# Editing a minibinder against a Pseudomonadota methyltransferase family protein

Target sequence: MAWKVDDVTVAELPECGFEVWHDRAVFHFFTGQTERNAYVRAAQRAIKPGGFIIMATFAEDGPTQCSGLPVVRYGEVSLQRELGDQFDLVEHERESHQTPFGTNQEFFYAVFRRRAS

Starting binder sequence: QNILLPQKKGGRNVLIVIPYSKDGKLDNSKKAKAILSSMFEALLEFFGDLEEAAEVLAEILKKADPNARVELDEDGTVTVYDGDRKYVIYRQ

Co-folded model of the target and the binder:
Amino acid sequence: MAWKVDDVTVAELPECGFEVWHDRAVFHFFTGQTERNAYVRAAQRAIKPGGFIIMATFAEDGPTQCSGLPVVRYGEVSLQRELGDQFDLVEHERESHQTPFGTNQEFFYAVFRRRAS
Amino acid sequence: QNILLPQKKGGRNVLIVIPYSKDGKLDNSKKAKAILSSMFEALLEFFGDLEEAAEVLAEILKKADPNARVELDEDGTVTVYDGDRKYVIYRQ
């Protein structure tokens, strides 16, 4: 499947087509609940049962903007809540990242597993 | 908008969701640099390799502008050339 530029909330992706969904600093741009719900539905549909989300967002004490745009910040409870009961948190970690501009960004990294059923 | 990049790694199908914006042509070079840096950081995290991440970023950018180039220097600095503009987007 060739790569494409698309809106992940409405993109046509193969149902159960992926064992891993890797998202670094994309999910946290969805500041509206309707958009987040659409994202999660897309991930649920595209990820195989037993597959994984690997996700990085700004941490709860991180910046309120990324690339000049507002973001939602996350920790283990708040991200679990957004992904819903079809995803179980497996691992999480915090990491400080220094930008090319010399500023520090606190990231929350998490791995979730899509339930088998 | 996003880049949706299917990859095969270790026999597994992976979807990489990458930050994306076409606004890199604006007079705001800081915004363009930040977007390009975010794209590269996502690729680097997934591939774990500077050369591979730079090659994939170049492929993505060239689809929109065939003259776009990504250079990886010996010291691990990554630079994007996009039209008349130059962006240092990563330093080791």

The target is a methyltransferase family protein from Pseudomonadota, and the binder is a 92-residue miniprotein. All structures and binding outcomes here are computed predictions, and none comes from an experiment.

In the starting model, the binder's first strand pairs with the target's N-terminal strand at K4 and D6, and its second strand pairs with the target from E19 to H22. The binder's first helix reaches target R24, Y109 and neighboring residues, while its second helix lies against target W3. Each variant is made from the best design so far, the incumbent, and compared with it. Edits always name binder residues.

## L15A

Against the incumbent, the L15A variant loses on predicted affinity. Binder L15, in the second strand, packs against target L13, F18 and W21. Alanine keeps the backbone hydrogen bonds to target V20 and H22 but no longer reaches L13. New contacts elsewhere do not compensate, which suggests that this hydrophobic patch needs a larger side chain to fill it.

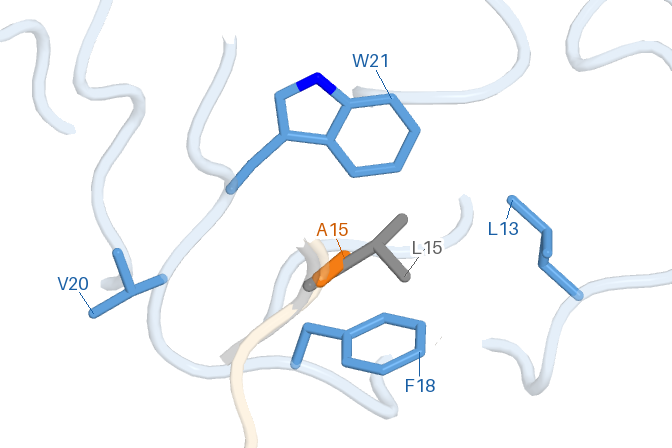
L15A beside target L13, F18, V20 and W21, with the old side chain in gray, the new one in orange and target residues in blue. Each close-up shows one of several predicted models, with close polar atoms joined by dashes; a bond that most other predictions lack is treated as absent in the text.

## V17F + E41D

The V17F + E41D variant is set against the incumbent, and its predicted binding is inferior. Binder V17, in the second strand, rests on target W21, D23 and V26. Phenylalanine also reaches target V8, while binder N2 loses its packing and hydrogen bond there, so the ring may be crowding its neighbor. In the first helix, D41 hydrogen-bonds to target H97 where glutamate only packed. Either edit could be responsible for the loss.

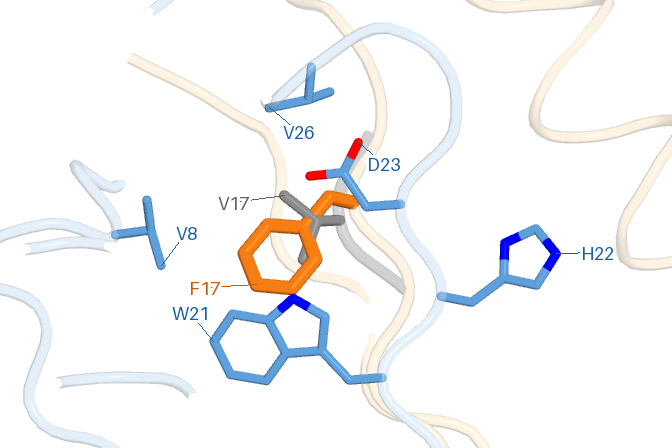
V17F with target V8, W21, H22, D23 and V26.

## S37Y + K63F

The S37Y + K63F change seems to do nothing for predicted binding. In the binder's first helix, tyrosine extends the serine's contact with target P100 to T99 and F101. In the second helix, phenylalanine lies against target W3, as the lysine did. The added aromatic surface brings no net benefit, and the starting design remains the incumbent.

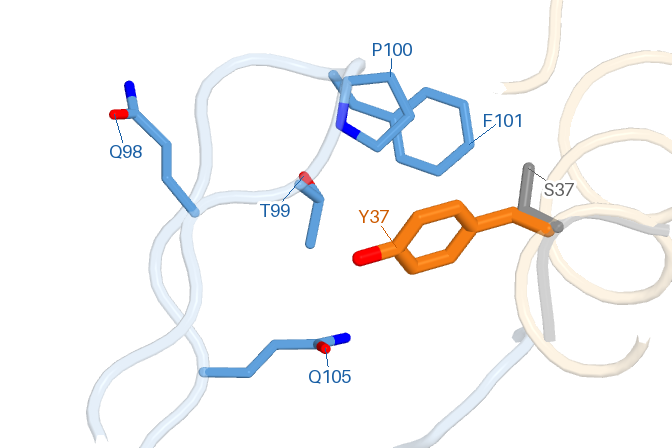
S37Y with target Q98, T99, P100, F101 and Q105.

## I16L

The binder bearing I16L outperforms the incumbent in the predictions. Isoleucine in the second strand only grazes target H22, whereas leucine packs against it. Moving the branch one carbon farther from the backbone probably lets the side chain meet the histidine ring. Binder E41 also gains a salt bridge to target R24, binder E45 a hydrogen bond to target Y109, and binder I3 a contact with target W3. I16L is carried forward.

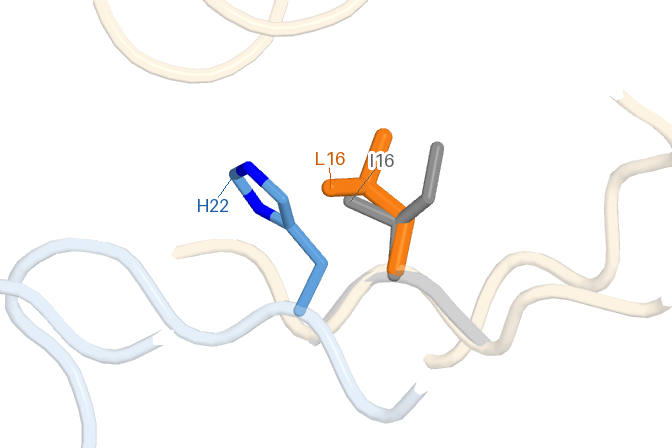
I16L with target H22.

## Q7L

Introduced into this binder, Q7L is a setback for predicted binding. Binder Q7, in the first strand, just brushes target M1, and leucine makes no lasting contact with the target. A hydrophobic side chain with nothing to bury against may be a poor trade for a polar one, but the contacts explain little.

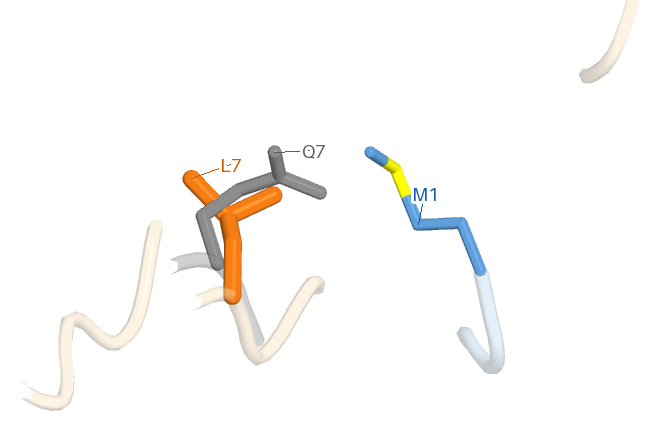
Q7L with target M1.

## V17Y + I18V

Put simply, V17Y + I18V is predicted to make this binder stick far less tightly. The variant cannot be placed on the target with any confidence, so there are no new contacts to read. Binder I18 has only a marginal contact with target V26, whereas V17 is well seated against target W21, D23 and V26. That makes the bulky tyrosine the likelier cause, in keeping with the V17F variant, although neither aromatic is tested alone.

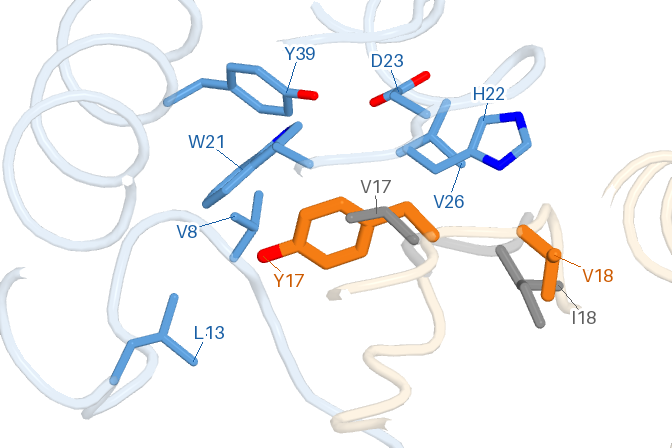
V17Y + I18V with target V8, L13, W21, H22, D23, V26 and Y39.

## I60A + R91K

Against the incumbent, the I60A + R91K variant loses on computed affinity. Position 60, in the binder's second helix, still touches target W3 as alanine, and binder V56 now touches it too. Position 91, in the fifth strand, stays clear of the target with either residue. Thinner hydrophobic cover for the tryptophan is a plausible cause, though R91K cannot be excluded.

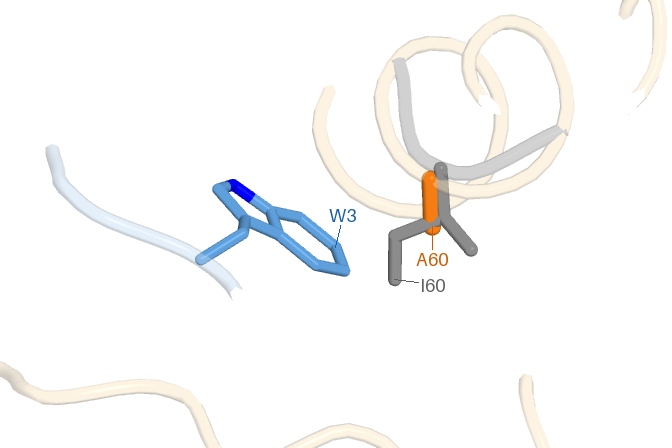
I60A with target W3.

## Q1H

The Q1H variant is set against the incumbent, and its predicted binding is indistinguishable. At the binder's N-terminus, glutamine lies against target V5 and D6, while histidine keeps only V5. The missing contact carries no evident cost in this background, and the edit is not kept.

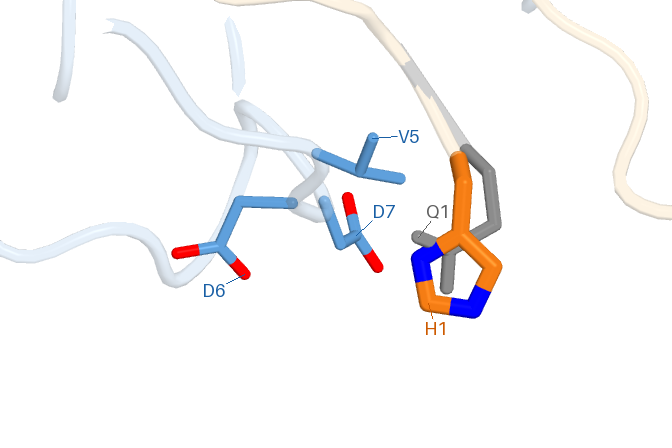
Q1H with target V5, D6 and D7.

## N13D + K33Q

The N13D + K33Q change seems to help predicted binding. In the second strand, binder D13 keeps the asparagine's packing on target F18 and its backbone hydrogen bonds to target E19 and V20. It also puts a negative charge close to E19, normally a liability. Position 33, in the first helix, has no stable target contact in either the incumbent or the variant, and the salt bridge from binder E41 to target R24 disappears.

These contacts do not explain the gain. Both edits make the binder's net charge more negative, but neither can be credited alone. The pair is carried forward.

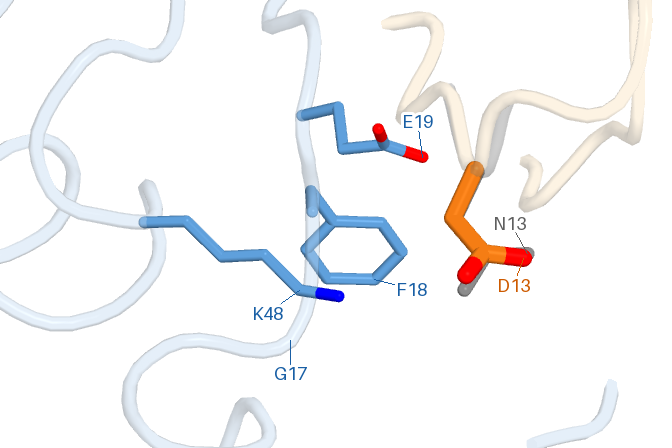
N13D with target G17, F18, E19 and K48.

## P6I + D13Y

The binder bearing P6I + D13Y underperforms the incumbent by a wide margin in the predictions. Binder P6, in the first strand, packs against target M1, A2 and W3. Isoleucine gives up that packing for a contact with target F18 and a backbone hydrogen bond to A2. Binder Y13 preserves the strand pairing and removes the like charge beside target E19, while binder A42 loses touch with target R24. The proline's lost packing may matter, but so may the much larger residue at 13.

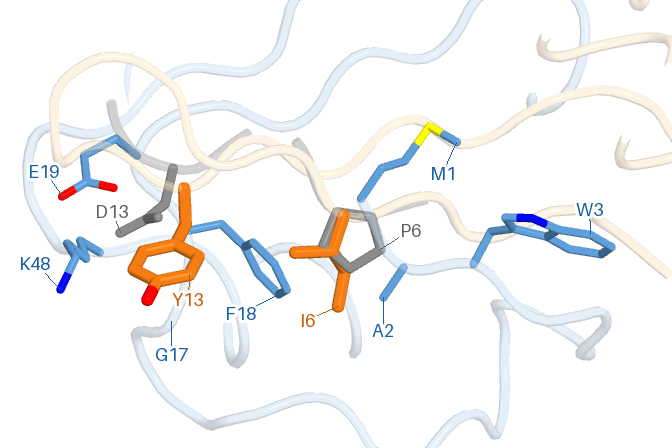
P6I + D13Y with target M1, A2, W3, G17, F18, E19 and K48.

## I3V

Introduced into this binder, I3V is an improvement for predicted binding. Isoleucine in the first strand touches target W3 and V5, and valine touches only W3. Valine keeps the β-branching that suits a strand, and being one carbon shorter may let it sit more comfortably between the paired chains. That is an inference, since no new contact accounts for the gain. I3V joins the incumbent.

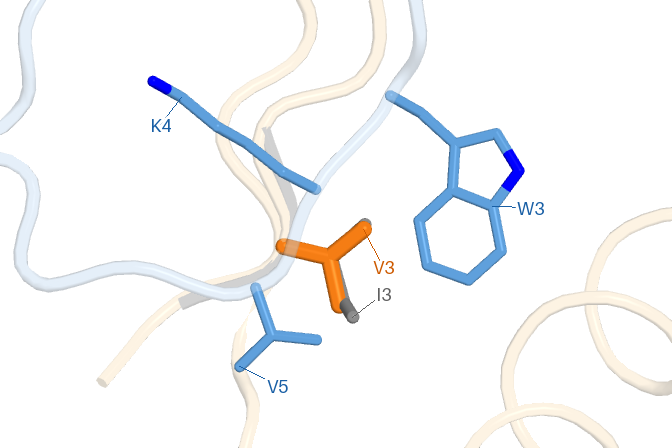
I3V with target W3, K4 and V5.

## P6F

Put simply, P6F is expected to make this binder stick less tightly. Unlike proline, phenylalanine has a backbone NH to donate, and it forms a backbone hydrogen bond with target A2. It packs against target A2, W3, K4, L13 and F18, but leaves M1. Meanwhile binder L15 loses its contact with target L13, as it did in L15A. The ring may be intruding on a patch that leucine already serves well, and the strand also gives up proline's rigidity.

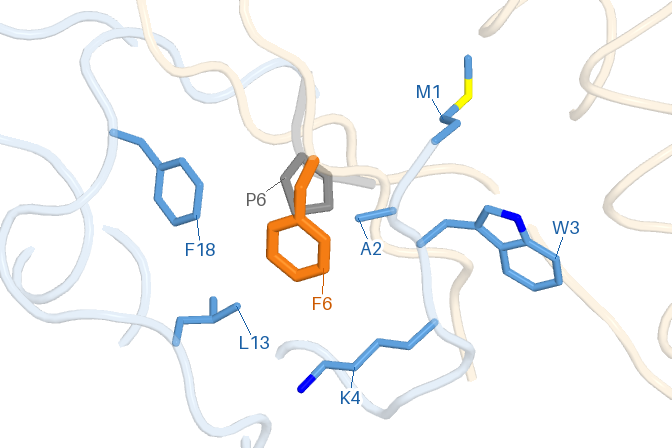
P6F with target M1, A2, W3, K4, L13 and F18.

## P6F + P19E

Against the incumbent, the P6F + P19E variant loses on modelled affinity. Binder F6 makes the same contacts as it does alone, and binder L15 again parts from target L13. In the loop after the second strand, binder P19 packs against target A25 and V26; glutamate instead touches target F29 and hydrogen-bonds to target S67. That polar contact does not rescue the variant, and P6F alone could account for the loss.

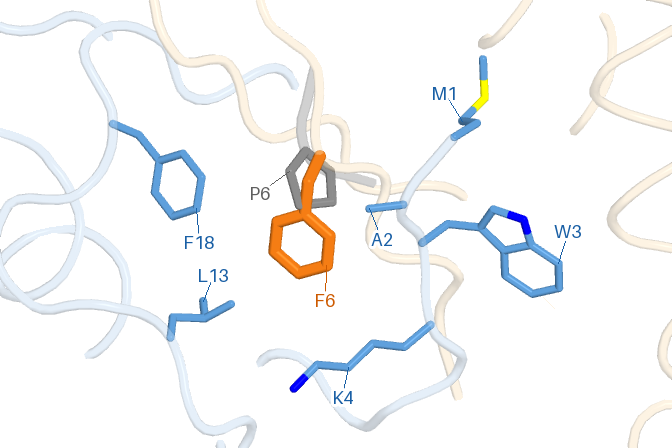
P6F with target M1, A2, W3, K4, L13 and F18, in the variant that also carries P19E.

## P6F + A54V

The P6F + A54V variant is set against the incumbent, and its computed binding is inferior. Position 54, in the binder's second helix, does not engage the target as alanine or as valine. Binder F6 again reaches target L13 while binder L15 loses it, and binder V17 also loses its packing on target D23. The result resembles P6F alone and says little about A54V.

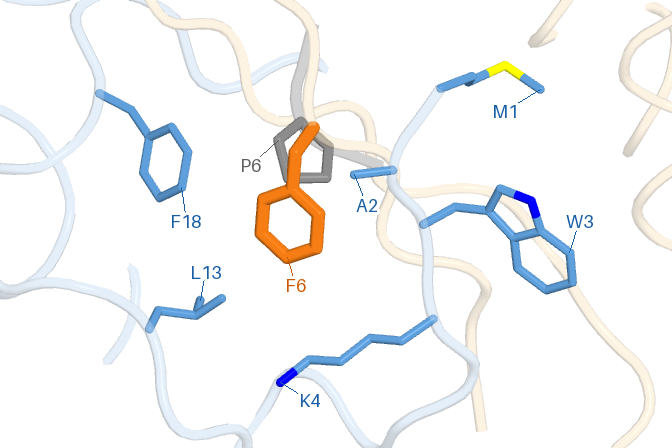
P6F with target M1, A2, W3, K4, L13 and F18, in the variant that also carries A54V.

## Q1H with V3, D13 and Q33 in place

The Q1H change seems to hurt predicted binding in this background. Histidine touches target V5 and D6 just as glutamine does, so the contacts offer no explanation. The same edit was neutral before N13D, K33Q and I3V were adopted, a reminder that an outcome may not transfer between backgrounds.

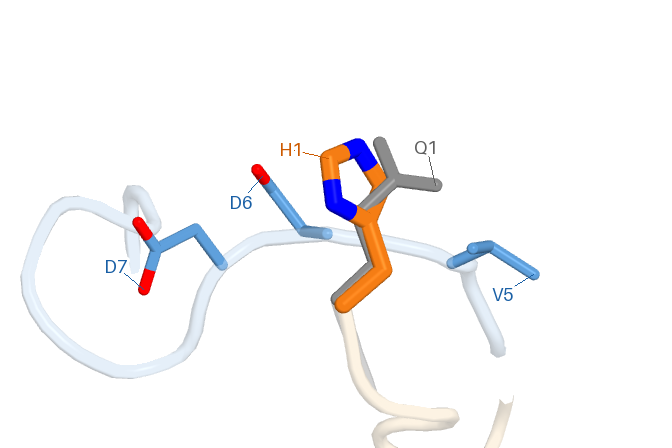
Q1H with target V5, D6 and D7.

## Q1H + P6F

The binder bearing Q1H + P6F falls far behind the incumbent in the predictions. Binder H1 keeps target V5 but loses D6, and binder F6 takes up its usual position, with binder L15 separated from target L13. Each edit is unfavorable alone on this incumbent. Together they alter both ends of the stretch that pairs with the target's N-terminus, which may be why the loss is larger.

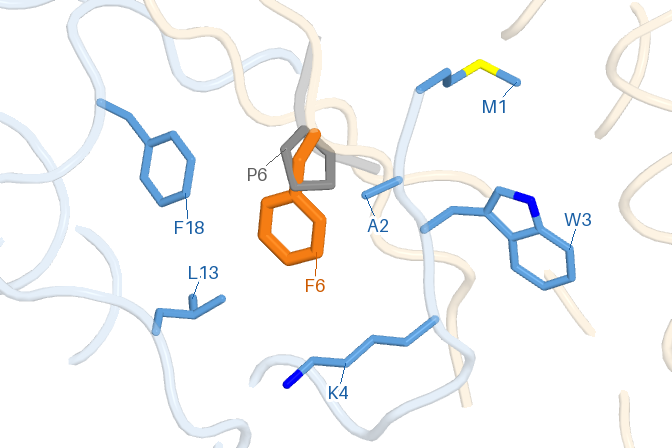
P6F with target M1, A2, W3, K4, L13 and F18, in the variant that also carries Q1H.

## I60L

Introduced into this binder, I60L is a setback for predicted binding. Leucine packs against target W3 as isoleucine does, and no other contact changes. The two residues match in size and are similarly hydrophobic, so the difference probably lies in shape, either against the tryptophan or within the binder. A preference for isoleucine's particular fit would also agree with the I60A variant.

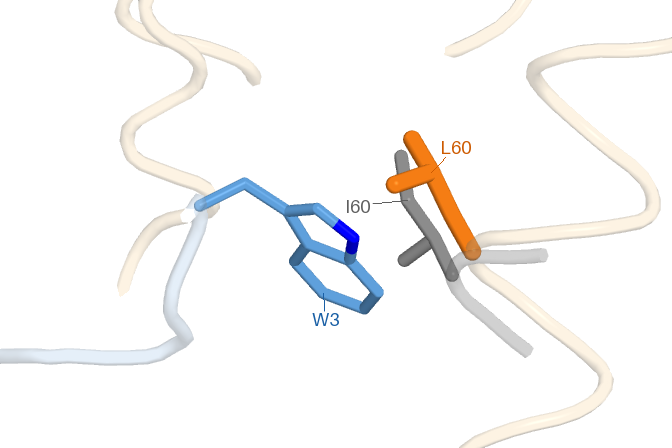
I60L with target W3.

## P6F + K31R

Put simply, P6F + K31R is predicted to make this binder stick less tightly. In the first helix, binder K31 skims target S67, and arginine skims S67 and G68 without engaging either firmly. Binder F6 repeats its earlier contacts, binder L15 loses target L13, and binder Q1 loses target D6. Arginine does not make up for the cost seen with P6F, and the incumbent stands.

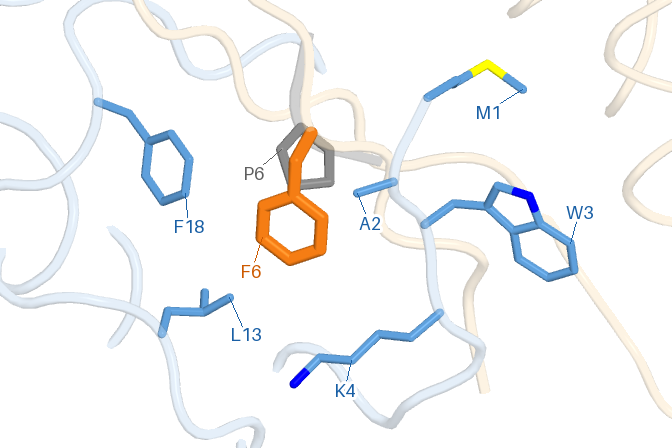
P6F with target M1, A2, W3, K4, L13 and F18, in the variant that also carries K31R.

## The final design

The best design overall carries I3V + N13D + I16L + K33Q. It is predicted to bind far better than the starting design, and its interface is modelled with confidence.

Final binder sequence: QNVLLPQKKGGRDVLLVIPYSKDGKLDNSKKAQAILSSMFEALLEFFGDLEEAAEVLAEILKKADPNARVELDEDGTVTVYDGDRKYVIYRQ

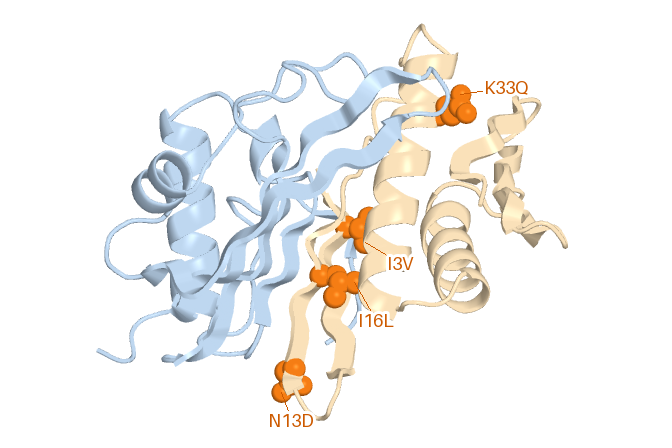
The whole final complex, with the target in pale blue, the binder in pale orange and the side chains that differ from the start as orange spheres.

## What this target wants from a binder

The predictions favor a binder that pairs with two target strands. Binder N2 and L4 make backbone hydrogen bonds to target D6 and K4, and binder D13, L15 and V17 make them along target E19 to H22. Around this framework, moderate aliphatic side chains are preferred: leucine at 15 for target L13, F18 and W21, leucine at 16 for target H22, and probably a compact valine at 17 for target W21 and V26.

Around target W3, the predictions favor valine at binder position 3, proline at 6 and isoleucine at 60, with binder L5, E59 and K63 completing the cover. Binder E45 anchors the first helix to target R24 and Y109 in the model, though it is never varied. Glutamine is the safer choice at binder positions 1 and 7, and D13 and Q33 are supported only as a pair.

The changes to avoid are shrinking binder L15, replacing P6 with a large hydrophobic residue and, on less direct evidence, placing an aromatic at 17. Extra contacts are a poor guide here: no variant that adds an aromatic ring improves predicted binding, while the gains come from small adjustments of shape or charge.